An arginine on one strand of the target, held between two glutamates of the binder, was the most distinctive residue of this site. The target was an LPS-assembly lipoprotein from Stappiaceae, and the binder was a three-helix miniprotein of 81 residues. All structures were predicted, and all effects on binding were computed from them rather than measured.

Target sequence: MSSSKRDRSFDPSRRRSVSLILGATGLALAGCRVQPLYGTWSVGSQSPVASDLAAIEIERIDSTNTEDLKRIGQVLRNEMLFGFRRGGRGEAPRYRLRVILDRQRNAVGVQRLKDVPASYSVTLNASFVLSEYETDRTLTTGRAFATASYDFSSQRFANLRAERDADDRAAKVIAGDIQTRLAGYFTEQKQG

Starting binder: SFESDKKYEEFMEIYEELLEELGKYDVSKKVHRALQDLFLNINKWYNAAKKGPPGSKKVLEKKQNVEDGIKELESELKALQ

Modelled complex:
């Protein structure tokens, strides 16, 4: 039986055990000695994690399938850049972040008299990879999603605005999630 | 479906761990990129397949991107020998 198309002999169970140990250690340090994940200390100081985040270069988020995804990708990128840089200037790149977006909209409920949906639910899915800038070595990966809803309106223009607003709300949640996960990654790396 | 989502999640967790583990090795930039491209393209394919029929143009396009990514990775791995 030749299923042994050898990979590098990596053992997934062993790696999952190591990841769990590192995760538990990170949680134990969340107590009273935890440094802020995002914070500006008084004069001249910054969180070490804030410096790492400011050194992330975000590749253009290109979903290319529809104009909606192009716009949402730009919203997401801008939200992440703002959070990483805390409104300041970026630093020379030390990391590269790649993100891919997907979007799904579903109708929720039915208005009996008009035979139209009562509301819509938008779900954004993001997959991301953080790597070293110079080597493209993979540092961490992840997936995030967010859902936002809007009510149906009989006015078409109002529906378009409500839909864009829901997309923006979902994108903002994903941006926060990615920021938190990357800040956690950098925090964990500095401890171990 | 529920079972296919669960199998996808399990596969992607293994792939994520593989990507992160291989990041510790001194392989070429092209190998790192090919692995990342494949990971991202698999996500795109899965999301497209969830929303549309398997034979739709969009799903087939994403599937082709995954297949191309596998061939690219194989080529890069052979170049390591």
């Amino acid at each position: 039986m030749s299923s042994s198309k050898r990979d590098r002999s990596f053992d997934p169970s062993r790696r999952r055990s190591v990841s769990l140990i590192l995760g538990a250690t990170g949680l134990a340090l969340a107590g009273c000695r935890v440094q802020p994940l995002y914070g500006t200390w008084s004069v001249g100081s910054q969180s070490p994690v804030a410096s790492d985040l400011a050194a992330i270069e975000i590749e253009r988020i290109d979903s290319t399938n529809t104009e909606d995804l192009k716009r949402i990708g730009q919203v997401l990128r801008n939200e992440m850049l703002f959070g990483f840089r805390r409104g300041g200037r970026g630093e020379a790149p030390r990391y590269r972040l790649r993100v891919i977006l997907d979007r799904q909209r579903n109708a929720v409920g039915v208005q009996r008299l008009k035979d139209v949906p009562a509301s819509y639910s938008v779900t954004l899915n993001a997959s991301f990879v953080l790597s070293e800038y110079e080597t493209d070595r993979t540092l961490t990966t992840g997936r995030a999603f967010a859902t936002a809803s809007y009510d149906f309106s009989s006015q078409r223009f109002a529906n378009l605005r409500a839909e864009r607003d829901a997309d923006d709300r979902a994108a903002k949640v994903i941006a926060g999630d990615i920021q938190t996960r990357l800040a956690g990654y950098f925090t964990e790396q500095k401890q171990g | 479906s529920f079972e296919s989502d669960k199998k996808y999640e399990e596969f992607m967790e293994i792939y994520e761990e593989l990507l992160e583990e291989l990041g510790k090795y001194d392989v070429s930039k092209k190998v790192h990129r090919a692995l990342q491209d494949l990971f991202l393209n698999i996500n795109k394919w899965y999301n497209a397949a969830k929303k549309g029929p398997p034979g739709s143009k969009k799903v087939l396009e994403k599937k082709q991107n995954v297949e191309d990514g596998i061939k690219e990775l194989e080529s890069e791995l052979k170049a390591l020998q």

On the binder's first helix, Glu9 and Glu16 paired with that arginine, Arg143, while Glu20 hydrogen-bonded to target Thr141. The second helix ran from the target's loop at Asp136, across Arg98, Val129 and Ile100 on its strands, to its Asp102. This design was the initial lead.

Trial 1, Glu16Arg/His32Phe, was predicted to be strongly deleterious. Glu16 had formed a salt bridge with target Arg143, and His32, on the second helix, had rested against target Asp136 and Arg137. The variant could not be placed reliably. Repulsion between the arginines was a plausible cause, but neither swap was tested alone.

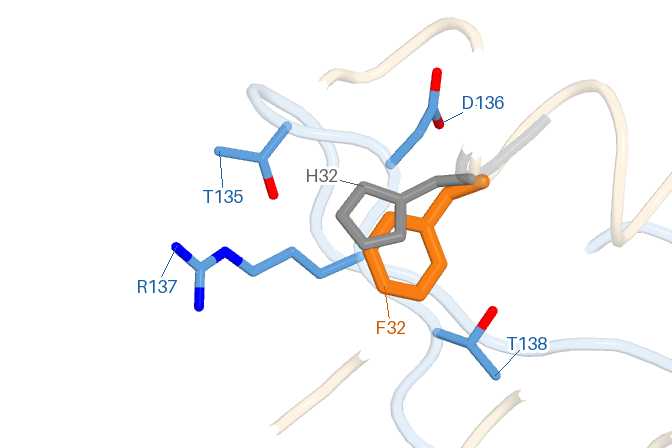
His32Phe is overlaid on the earlier pose near target Thr135 to Thr138, with the old side chain gray, the new one orange and target residues blue. Here and below, any dashes link polar atoms that lie close in one sampled model; the discussion ignores those that don't recur across predictions.

Trial 2, Glu20Gln, was predicted to be neutral. The glutamate had lain against target Thr140 and hydrogen-bonded to the backbone and side chain of Thr141. In a shifted pose, glutamine only grazed target Leu139, suggesting that those bonds were dispensable or that the shift compensated for them.

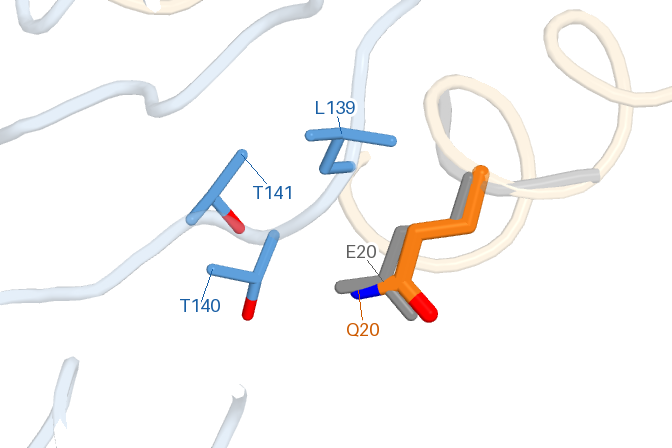
Glu20Gln is shown with target Leu139, Thr140 and Thr141.

In trial 3, Glu10Lys scored level with the current lead. Neither side chain at this first-helix position made steady contact with the target, which probably explained why reversing the charge mattered so little.

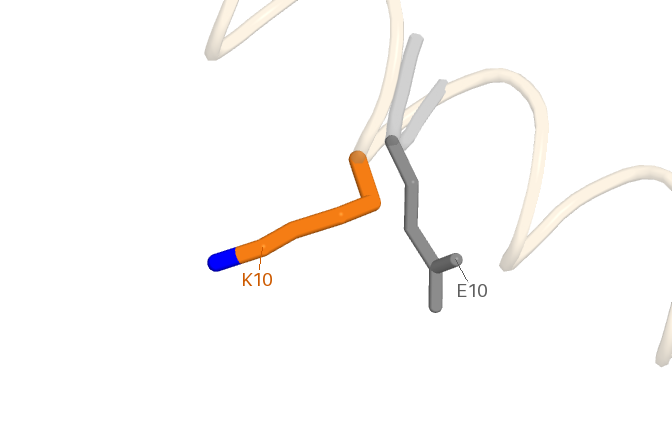
Glu10Lys is shown with no target residue close enough to draw.

With Glu16Tyr in trial 4, predicted affinity decreased sharply. Tyrosine lay against target Ser127 and Arg143, but the salt bridge was gone and the binder sat differently. An aromatic ring can associate with arginine, yet here it appeared a poor substitute for a complementary charge.

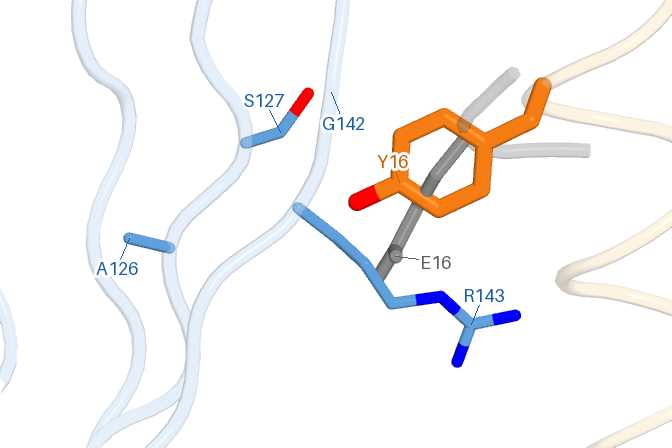
Glu16Tyr is shown with target Ala126, Ser127, Gly142 and Arg143.

Trial 5 combined two third-helix swaps, Lys62Arg/Leu80Gln, and was predicted to be neutral. Neither original residue had engaged the target, nor did Gln80. Arg62 gained a salt bridge to target Asp102, but binder Lys51 lost its own, so one cation seemed simply to replace another.

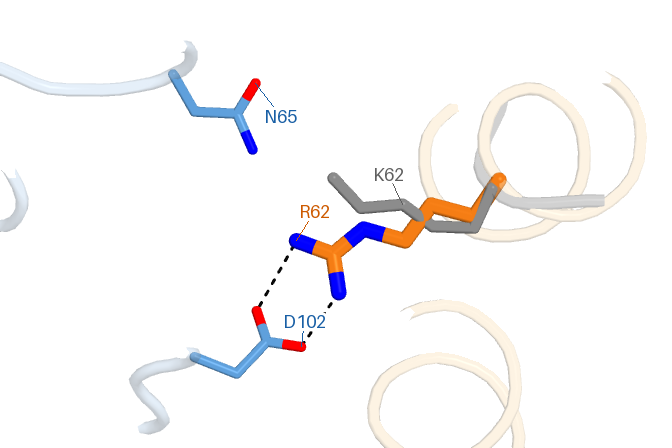
Lys62Arg is shown with target Asn65 and Asp102.

In trial 6, Glu17Phe/Lys29Tyr scored below the current lead. Binder position 17, on the first helix, had no lasting target contact before or after. Lys29, early in the second helix, had leaned on target Thr135 and formed a salt bridge with Asp136. Tyrosine kept neither contact and the pose changed, making this the likelier cause, though the pair could not establish it.

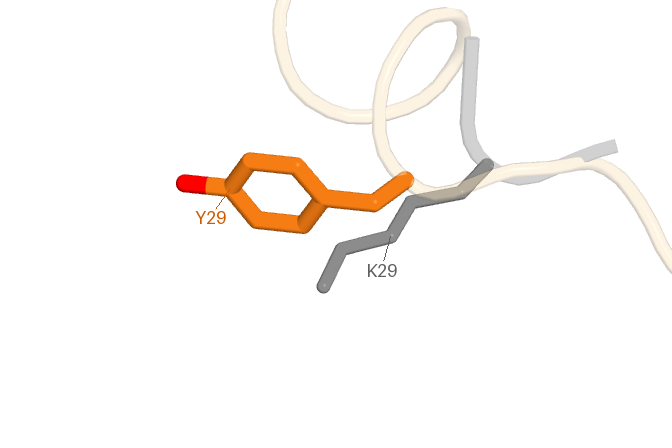
Lys29Tyr from the double swap is shown with no target residue in drawing range.

Trial 7, His32Glu/Gln36Tyr, was predicted to be strongly deleterious. On the second helix, Gln36 had touched target Val129 and hydrogen-bonded to Arg98, Thr138 and the backbone of Asp136. No trustworthy pose emerged for the variant. Tyrosine may have been too bulky for that network, and a glutamate in place of His32 may have repelled target Asp136.

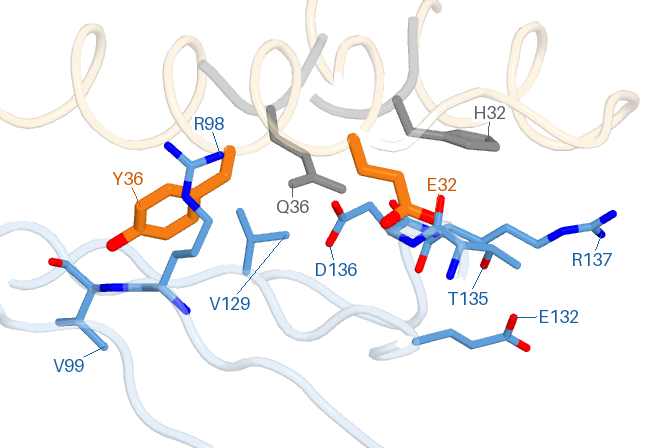
Gln36Tyr and His32Glu are overlaid on the earlier pose, with target residues including Arg98, Val129, Asp136 and Arg137.

Glu13Gly/Lys62Arg, in trial 8, left predicted affinity essentially unchanged. Glu13 on the first helix had held no steady contact, and glycine merely brushed target Arg143 in a shifted pose. Arg62 again took over binder Lys51's salt bridge to target Asp102. Binder Lys29 also moved clear of the like-charged target Arg96, without evident net benefit.

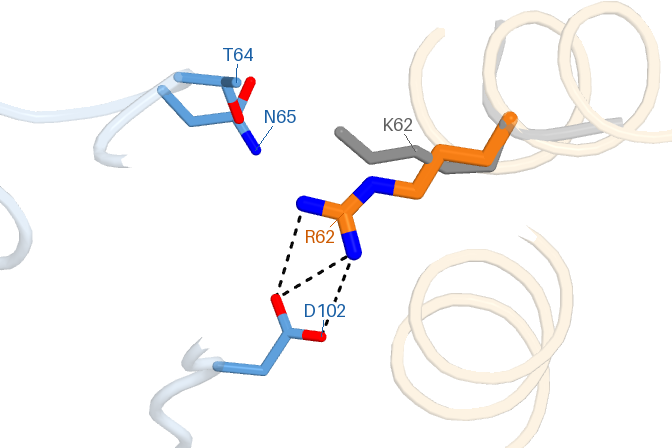
Lys62Arg is shown with target Thr64, Asn65 and Asp102.

Trial 9, Lys29Tyr alone, was predicted to be deleterious. The contacts with target Thr135 and Asp136 again disappeared, and the binder adopted a different pose. This swap was therefore sufficient for a loss without Glu17Phe, consistent with lysine's charge helping to hold the helix against the loop.

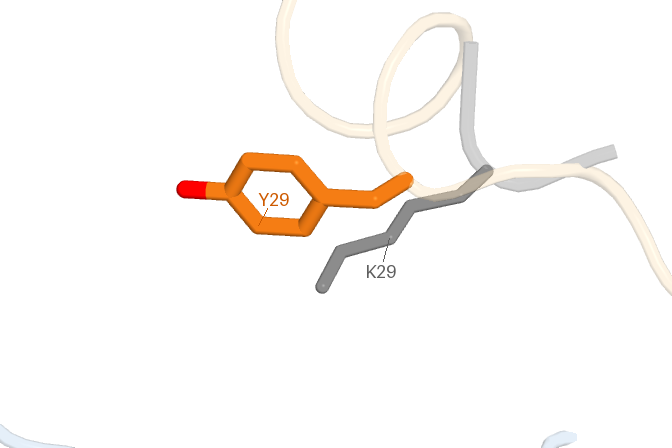
The single swap Lys29Tyr is shown with no target residue near enough to draw.

With Ile14Asp in trial 10, predicted affinity increased. Neither residue at this first-helix position touched the target consistently. The pose shifted, bringing binder Phe11 against target Phe10 and taking binder Phe39 off target Thr141. The effect may have been indirect, as the contacts offered no clear explanation. This variant became the current lead, and Asp14 was carried forward.

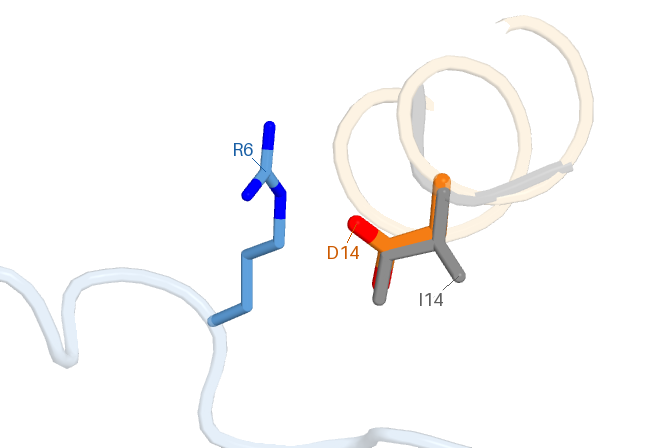
Ile14Asp is shown with target Arg6.

In trial 11, Glu20Ser/His32Tyr scored far below the current lead. Serine gave up the glutamate's contacts with target Thr140 and Thr141, while tyrosine kept histidine's partners, target Asp136 and Arg137. As the pose shifted, binder Phe39 regained target Thr141, binder Leu19 lost it, and binder Phe11 left target Phe10. Since glutamine at position 20 had shed the same hydrogen bonds without penalty, their loss alone seemed an insufficient explanation. The shorter serine, the larger ring or both could have been responsible.

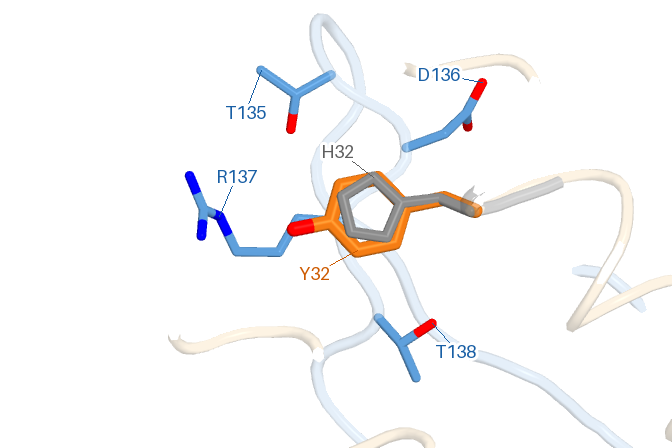
His32Tyr is shown with target Thr135, Asp136, Arg137 and Thr138.

Trial 12, Glu17Phe/Lys29Glu, was predicted to be strongly deleterious. Binder position 17 again stayed out of contact. Glu29 lost lysine's hold on the target loop and, in a different pose, only skimmed target Arg98. Placing an acid where a base had paired with target Asp136 probably contributed, although the charge reversal was not tested alone.

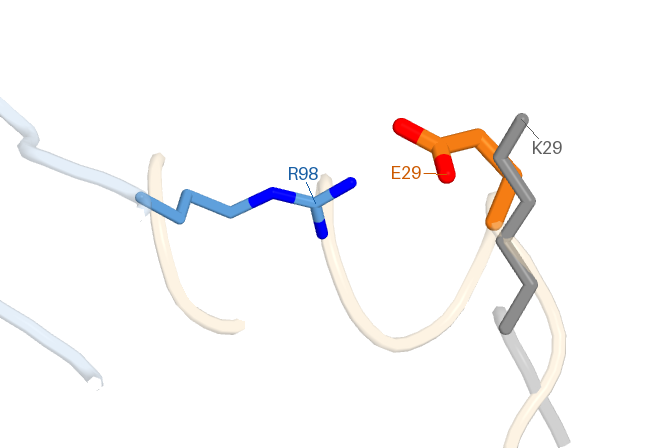
Lys29Glu is shown with target Arg98.

For Met12Trp/Lys29Trp in trial 13, predicted affinity decreased greatly. Met12 on the first helix had made only glancing contact with target Arg143, whereas Trp12 spread over that residue, Asp102 and Asn125 to Ser127. Trp29 lay against target Glu59, Arg96, Ser131 and Asp136, with a hydrogen bond between backbones replacing the salt bridge to Asp136. These broader contacts belonged to a different pose, so the large rings may have displaced a better-matched arrangement.

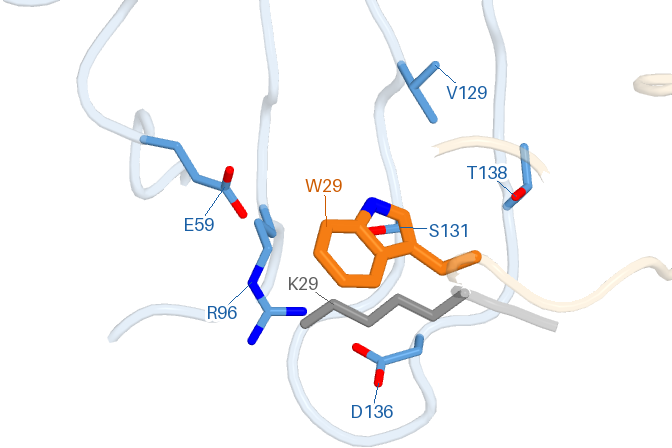
Lys29Trp is shown with target residues including Glu59, Arg96, Ser131 and Asp136.

Trial 14, Glu10Trp/Lys24Glu, scored below the current lead. Both swaps lay on the first helix, where position 10 still had no steady partner and position 24 still only grazed target Arg137. The pose shifted and binder Phe11 lost target Phe10, but the swapped residues' own contacts did not explain the decline.

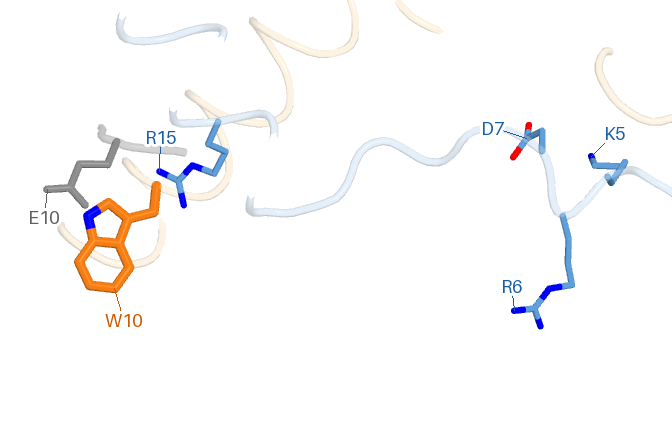
Glu10Trp is shown with target Lys5, Arg6, Asp7 and Arg15.

Trial 15, Leu22Ile/Lys58Glu, was predicted to be beneficial. These positions, on the first and third helices respectively, had no steady target contact before or after. In the shifted pose, binder Lys29 moved away from target Arg96 and binder Phe11 left target Phe10. Relief of repulsion was possible, but the same separation from Arg96 had brought no gain in trial 8, so the cause remained unclear. Both swaps were kept.

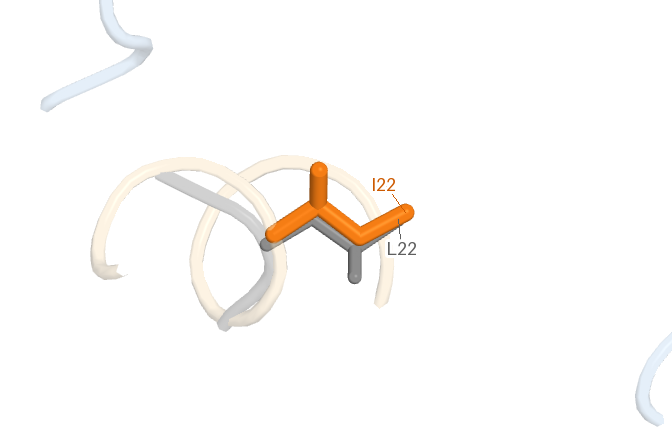
Leu22Ile is shown with no target residue close enough to draw.

The best design overall was thus Ile14Asp/Leu22Ile/Lys58Glu, which scored above the start and had a confidently predicted interface.

Final binder: SFESDKKYEEFMEDYEELLEEIGKYDVSKKVHRALQDLFLNINKWYNAAKKGPPGSKEVLEKKQNVEDGIKELESELKALQ

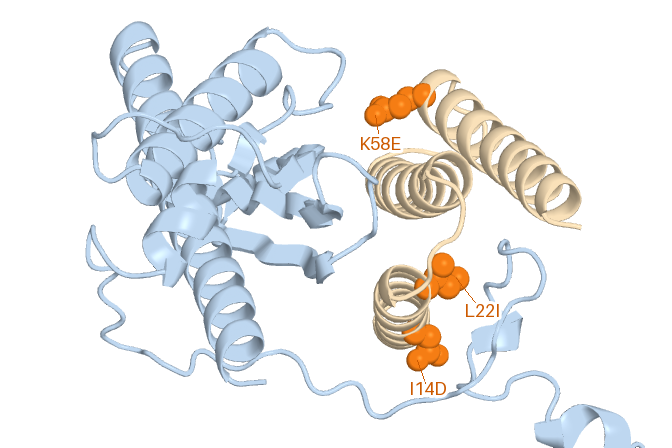
The final complex is shown with the target pale blue, the binder pale orange and the side chains from Ile14Asp/Leu22Ile/Lys58Glu as orange spheres.

The predictions favored a binder with a nonpolar center surrounded by matched charges. At the center, binder Phe39 and Leu40 covered target Val129, with Leu40 also reaching Ile100, and binder Leu19 lay on target Thr138 and Thr141. Binder acids at 9 and 16 met target Arg143, and those at 26 and 37 met Arg137 and Arg98. Binder bases at 29, 33, 44 and 51 met target Asp136, Glu59, Asp62 and Asp102, while the binder amides Gln36 and Asn43 supplied hydrogen bonds. Many of these positions were never varied. The firmest evidence supported an acid at 16 and lysine at 29, whereas support for His32 and Gln36 came only from paired swaps, and position 20 accepted glutamine.

The predictions disfavored trading the charges at binder positions 16 and 29 for aromatic rings, and pairs of swaps that reversed either charge also fared poorly. Another base directed at target Asp102 added nothing. The favored designs kept the contacting side chains intact and changed positions outside steady contact with the target.